Scientist: The target is a SWIB/MDM2 domain-containing protein from Sphingomonadales: MAKQVKVDKTNPDAVHQQIEVSPELAAVVGEGPMARGEVVSKIWDYIRKHKLQAEDDGREIEPDETLAKVVGDKRLSMFQMTAKVNAHIRSPGQEGGGKR

The starting nanobody, numbered sequentially, is: QVQLQESGGGTVQPGGSLKLSCSAAPELTFSWFDAGWFRQAPGQEREFVAGINLVDRRTYYADSVKGRFTISRDNAMNAVYLQMNSVKAEDTAVYYCAAIPPGGRLSDEDEYYYWGQGTQVTVSS

A model of the two together, with the target as the first chain:
Amino acid sequence: MAKQVKVDKTNPDAVHQQIEVSPELAAVVGEGPMARGEVVSKIWDYIRKHKLQAEDDGREIEPDETLAKVVGDKRLSMFQMTAKVNAHIRSPGQEGGGKR
Amino acid sequence: QVQLQESGGGTVQPGGSLKLSCSAAPELTFSWFDAGWFRQAPGQEREFVAGINLVDRRTYYADSVKGRFTISRDNAMNAVYLQMNSVKAEDTAVYYCAAIPPGGRLSDEDEYYYWGQGTQVTVSS
């Protein structure tokens, strides 16, 4: 594995970007700052641990009370969930939620 | 309702090279998923070919393709690739791109929730 120390070049891949999370999202993934990819991984760890995938379609999520504060209380697809989670992520210095 | 789309399939001579691409629809971003390639030859079960993690970019290969195929990803282009080198007749198959939530077992096709339609690769000898 090549080391990743020199990162002066612009990298459009946001997965390693350090980001802040809302208090609601922190209840699911822990407090930031953390890498965006860590938020994604921890969301899925939470979903699996709490068995939040719908029995009839694992692509659908049935939020519990905690996750519902981030994604709403309605059953939704994995794609719809990503948009809702992104609203709770902030770049350092960014006002409000969502992508820059 | 197709969320992933493979391209780059076709006919290639034994020993040749071919690069497959997988694009995701705008509403699905690979930056939320690990990804894999599977293949299915006529009359065979679908089998794992290669997988790649989202965060650490670690790659995994079936023994039959190690050293010949390379999986890669470009999250900015919302794409995943399979570079196929030194192809053999037994590589003839329909190749499928698929997405799996991080933390799942990349070689287990039952853990993948989104699949492409497949692209045919034919190694003609």

Colleague: All structures and binding effects here come from computation rather than measurement.

Scientist: What happens to binding when the nanobody carries V55→S and P101→G?

Colleague: It probably deteriorates, so the starting design remains the baseline. V55 in CDR2 lies against target G37 and makes a backbone hydrogen bond to H16, while P101 in CDR3 meets target W44 and M78. Both replacements remove nonpolar surface, but this design cannot be placed reliably, and their effects are inseparable.

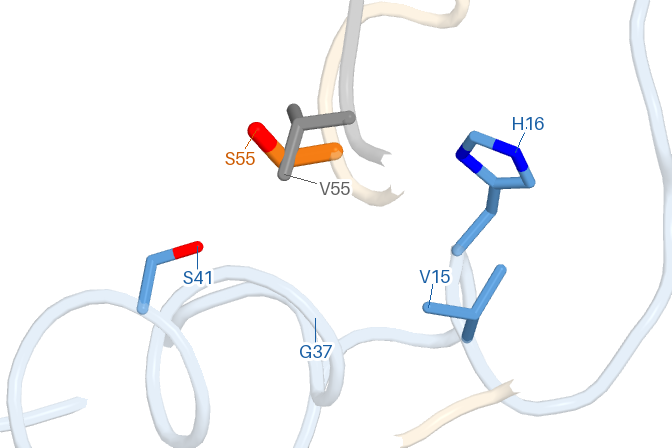
V55→S near target V15, H16 and G37, with the old side chain gray, the new one orange and target residues blue. Here and below, any dashes link polar atoms that lie close in one sampled model; a bond that most other predictions lack is treated as absent in the text.

Scientist: Do W32→Y and G103→S cost us anything?

Colleague: Predicted binding holds, and the baseline stays. In CDR1, tyrosine keeps tryptophan's contacts with target V40 and T82, trades V85 for R36, and hydrogen-bonds to N86. S103 in CDR3 only grazes the target. The pose shifts, but another aromatic seems tolerable at 32.

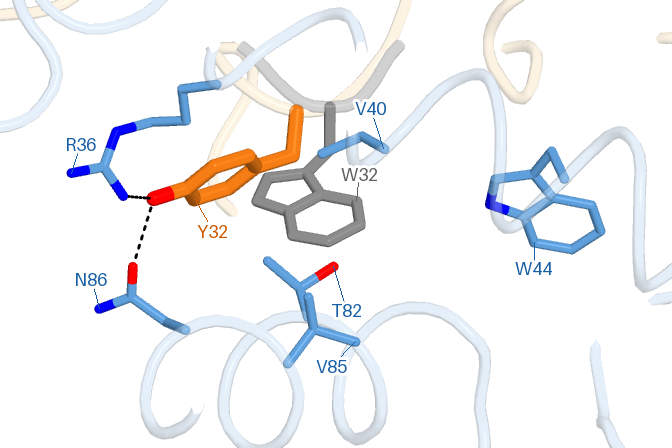
W32→Y among target R36, V40, T82, V85 and N86.

Scientist: Say whether P101→G alone hurts or helps.

Colleague: It hurts predicted binding and is dropped. Glycine keeps the backbone hydrogen bond to target R48 but loses W44 and M78. Proline's ring probably supplies useful nonpolar contact and may also stiffen the loop.

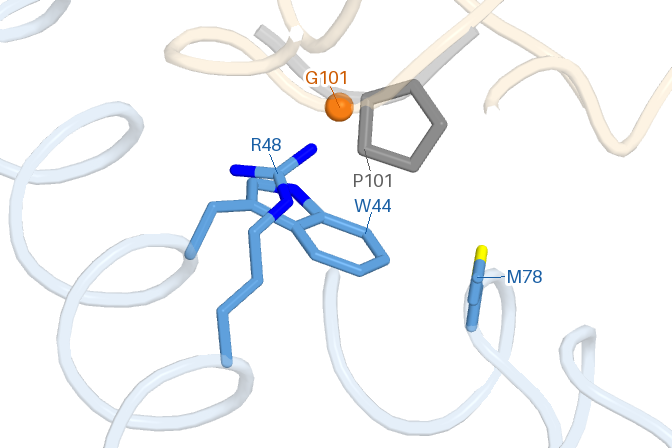
P101→G beside target W44, R48 and M78.

Scientist: Quick sanity check on F33→P, V55→T and Y113→T: gain, loss, or wash?

Colleague: A large predicted loss, so none is kept. F33 in CDR1 covers target M78 and F79. Y113 in CDR3 lies along target G58, R59 and M78 and hydrogen-bonds to Q53. Removing both aromatic rings could strip the area around M78, though no dependable pose emerges to show it.

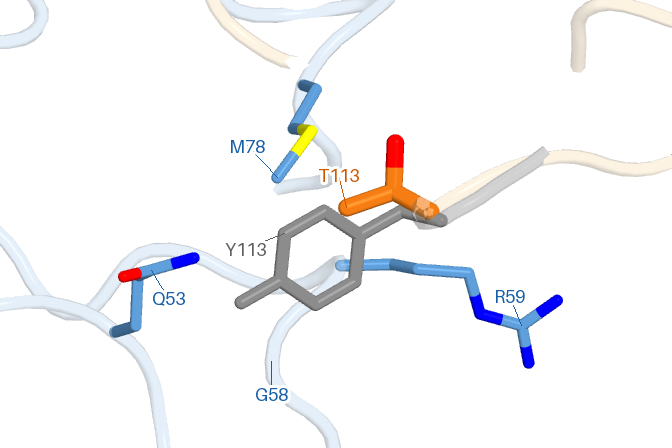
Y113→T laid onto the baseline pose, near target Q53, G58, R59 and M78.

Scientist: Will the target be bound less tightly after F33→K?

Colleague: Yes, much less tightly in the prediction, so F33 stays. The placement is uncertain, but a charged lysine is presumably a poor substitute for a phenyl ring against the target's greasy M78 and F79.

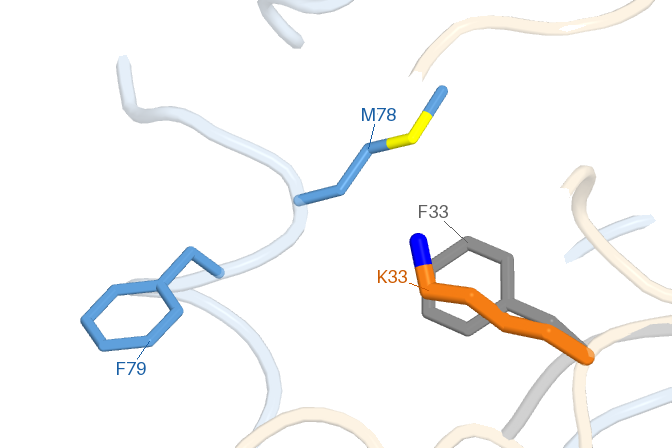
F33→K beside target M78 and F79.

Scientist: Comment on whether S31→L with V55→Y favours or disfavours binding.

Colleague: The pair favours predicted binding and becomes the baseline. Tyrosine keeps the backbone bond to target H16 and spreads beyond G37 to V15, H16, A35 and E38. L31 in CDR1 only brushes target A14, V15 and V40, and binder V2 picks up target F79. The ring's wider coverage is a plausible cause, though neither replacement is tested alone.

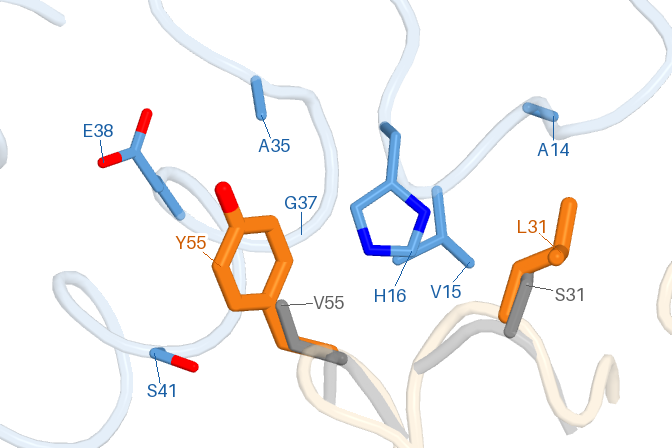
V55→Y and S31→L near target A14, V15, H16, A35, G37 and E38.

Scientist: What happens if this baseline carries P101→G?

Colleague: Binding probably deteriorates, and proline stays. Again the backbone bond to target R48 survives while the W44 and M78 contacts vanish. The pose shifts, bringing binder P102 against target S41 and binder Y113 against W44, apparently without making up the difference.

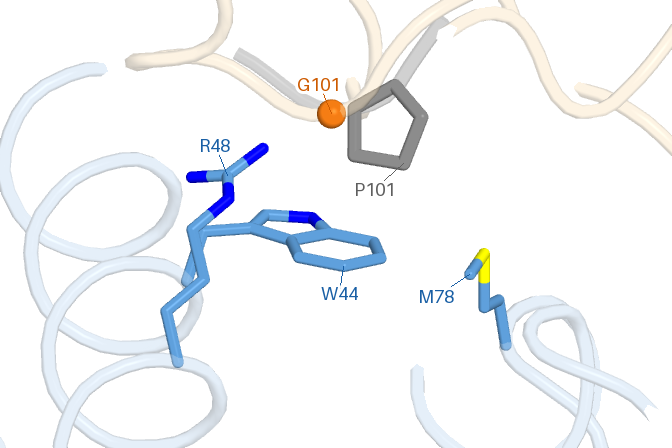
P101→G next to target W44, R48 and M78.

Scientist: Is there a cost to F33→L with P101→A?

Colleague: Yes, a large predicted one, and the baseline stands. Both original residues touch target M78, and P101 also meets W44. The replacements are nonpolar but smaller, so hydrophobicity without the matching shape may be insufficient. The model finds no convincing arrangement to check that against.

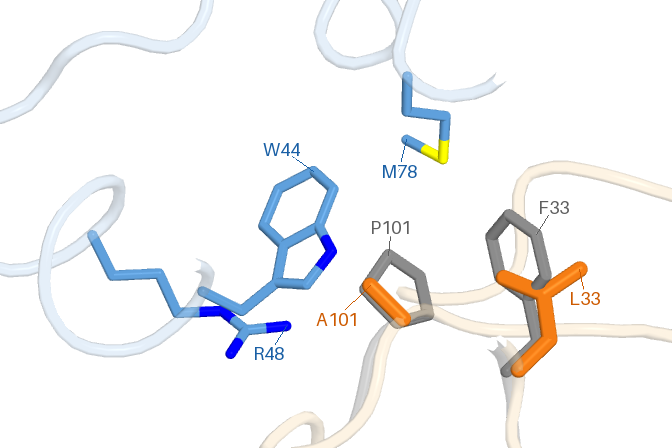
P101→A and F33→L near target W44, R48 and M78.

Scientist: Do L54→S, G103→S and Y114→E hurt or help?

Colleague: Together they hurt predicted binding and are discarded. In CDR3, E114 forms a salt bridge with target R59 and touches F79, but gives up tyrosine's M78 contact. S103 hydrogen-bonds to target D45. In CDR2, serine barely reaches target V15, where leucine meets both V15 and V40. The new polar bonds may not repay the lost nonpolar contact, since exposed polar groups already interact well with water.

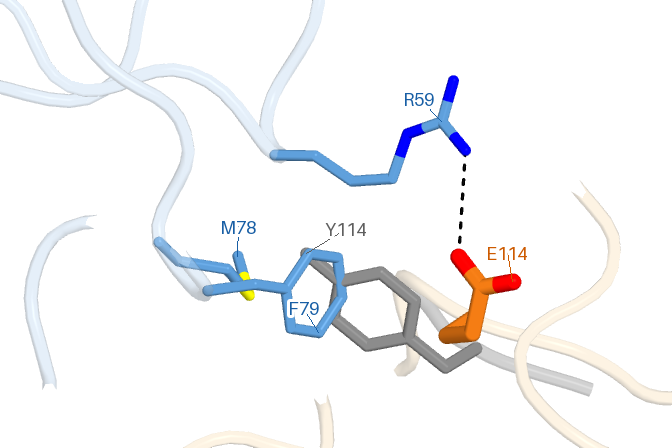
Y114→E beside target R59, M78 and F79.

Scientist: Is L54→I a gain, a loss, or a wash?

Colleague: A predicted wash, leaving the baseline unchanged. Isoleucine branches closer to the backbone and keeps target V15 while losing V40, which suggests that this particular V40 contact matters little.

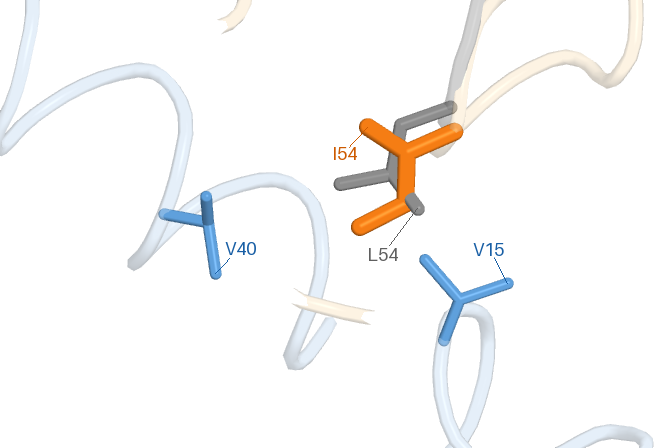
L54→I near target V15 and V40.

Scientist: Will the target be held less tightly after P102→V?

Colleague: No, more tightly by prediction, and this becomes the baseline. In CDR3, valine retains proline's contacts with target V40 and W44 and its backbone bond to R48, and adds S41. Binder W32 gains a backbone hydrogen bond with target W44, which binder F33 now touches too, while P101 loses its bond to R48. Freeing the backbone from proline's ring may let the loops settle around W44.

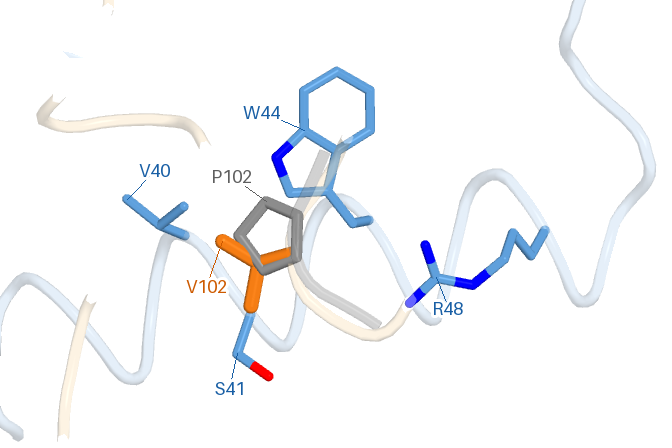
P102→V among target V40, S41, W44 and R48.

Scientist: Does Y113→K favour or disfavour binding?

Colleague: It strongly disfavours predicted binding, so tyrosine stays. Lysine lacks the flat ring lying along target G58, R59 and M78 and the hydroxyl that can bond to Q53. It might also repel R59, but its pose is too uncertain to tell.

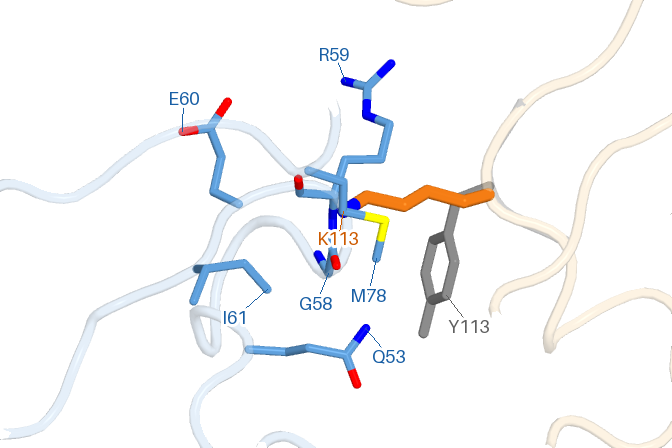
Y113→K overlaid on the baseline pose, near target Q53, G58, R59 and M78.

Scientist: What happens with L54→H, R105→P and Y114→F?

Colleague: Binding probably improves, and all three enter the baseline. F114 keeps target R59 and M78 and adds F79, which binder E27 now reaches as well. Shedding a hydroxyl may suit that nonpolar patch. H54 touches target V15 just as leucine does, and position 105 in CDR3 has no lasting target contact before or after. Proline could shape the loop, but the credit belongs to the trio.

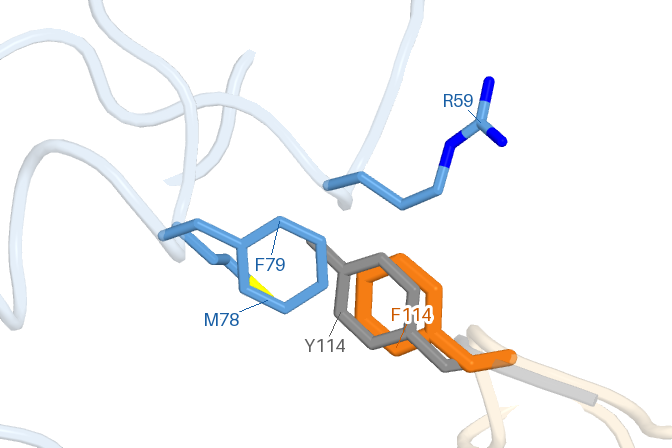
Y114→F beside target R59, M78 and F79.

Scientist: Do H54→L and Y55→S cost us anything?

Colleague: Yes, much of the predicted binding is lost, and neither is kept. L54 loses steady contact with target V15. S55 merely skims target H16, giving up tyrosine's backbone bond and its spread over V15, A35 and G37. Because leucine serves at 54 in earlier baselines, I suspect the missing ring, though the pair doesn't isolate it.

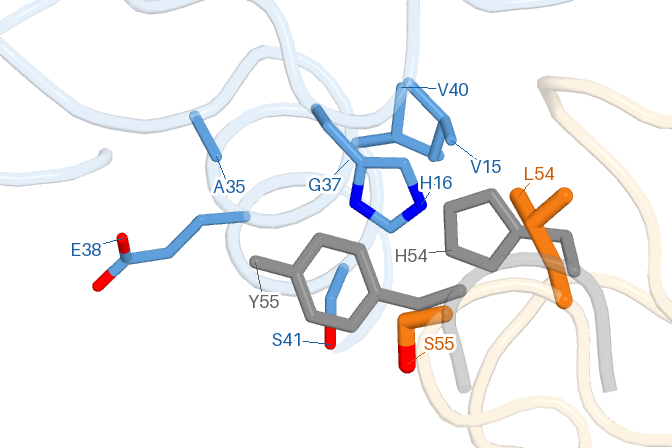
Y55→S and H54→L near target V15, H16, A35 and G37.

Scientist: Say whether P101→Q with G103→Y hurts or helps.

Colleague: It hurts predicted binding badly, and the baseline holds. Flexible, polar glutamine replaces the ring against target W44 and M78, while bulky tyrosine replaces a glycine that just skirts target R48. Lost fit or crowding could be responsible; there is no trustworthy pose to distinguish them.

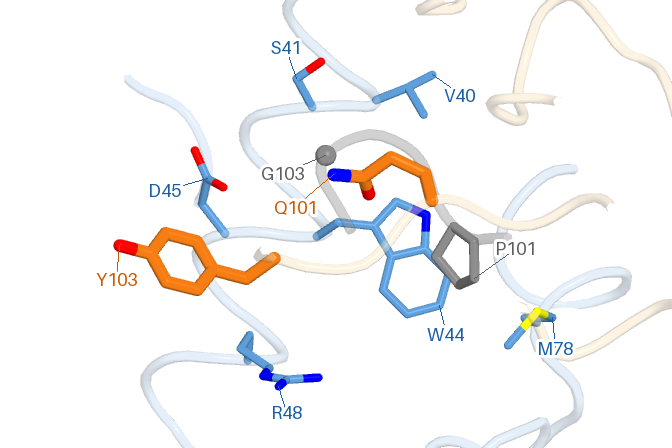
P101→Q and G103→Y near target W44, D45, R48 and M78.

Scientist: And V102→H with Y113→F: gain, loss, or wash?

Colleague: A large predicted loss, so both are dropped. H102 still meets target V40 and S41 and adds a hydrogen bond to S41, but loses W44 and the backbone bond to R48. F113 keeps target G58, R59 and M78 but, lacking the hydroxyl, cannot bond to Q53. Either change could matter.

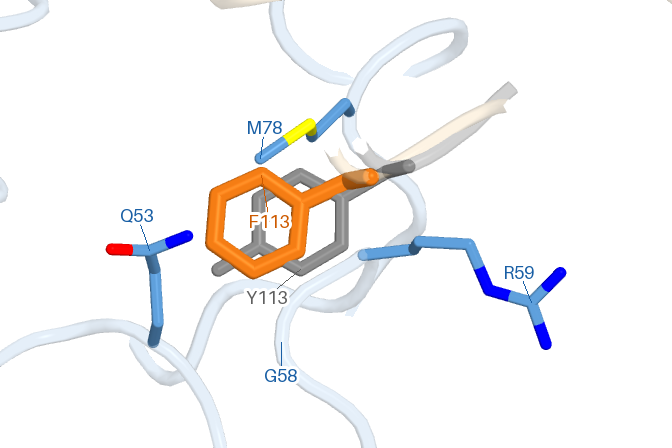
Y113→F beside target Q53, G58, R59 and M78.

Scientist: Which design comes out best overall?

Colleague: The one carrying S31→L, L54→H, V55→Y, P102→V, R105→P and Y114→F. It is predicted to bind far better than the start, with a confidently modelled interface.

Its sequence is: QVQLQESGGGTVQPGGSLKLSCSAAPELTFLWFDAGWFRQAPGQEREFVAGINHYDRRTYYADSVKGRFTISRDNAMNAVYLQMNSVKAEDTAVYYCAAIPVGGPLSDEDEYYFWGQGTQVTVSS

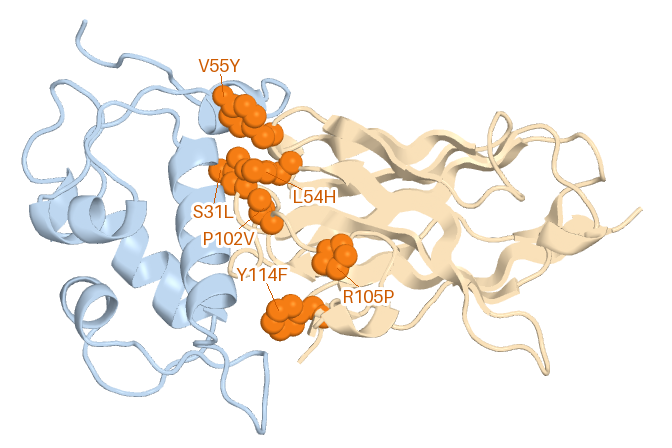
The whole final complex, with the target pale blue, the binder pale orange and side chains that differ from the start as orange spheres.

Scientist: So what does this target want from a binder?

Colleague: The predictions favour aromatic and compact nonpolar side chains over the target's helical surface at V40, W44, M78 and F79. On the binder, that means an aromatic at 32, phenylalanine at 33, proline at 101 and valine at 102, whose backbone bonds to target R48. Tyrosine suits 113, covering target M78 while reaching Q53. With less certainty, because they arrive alongside other replacements, phenylalanine suits 114 and tyrosine suits 55, where it spans target V15, H16, A35 and G37. Position 54 is more forgiving, taking leucine, isoleucine or histidine against target V15.

The predictions argue against lysine at 33 or 113 and glycine at 101. The combined replacements also caution against shrinking the interface rings, or trading nonpolar contact for an extra hydrogen bond or salt bridge.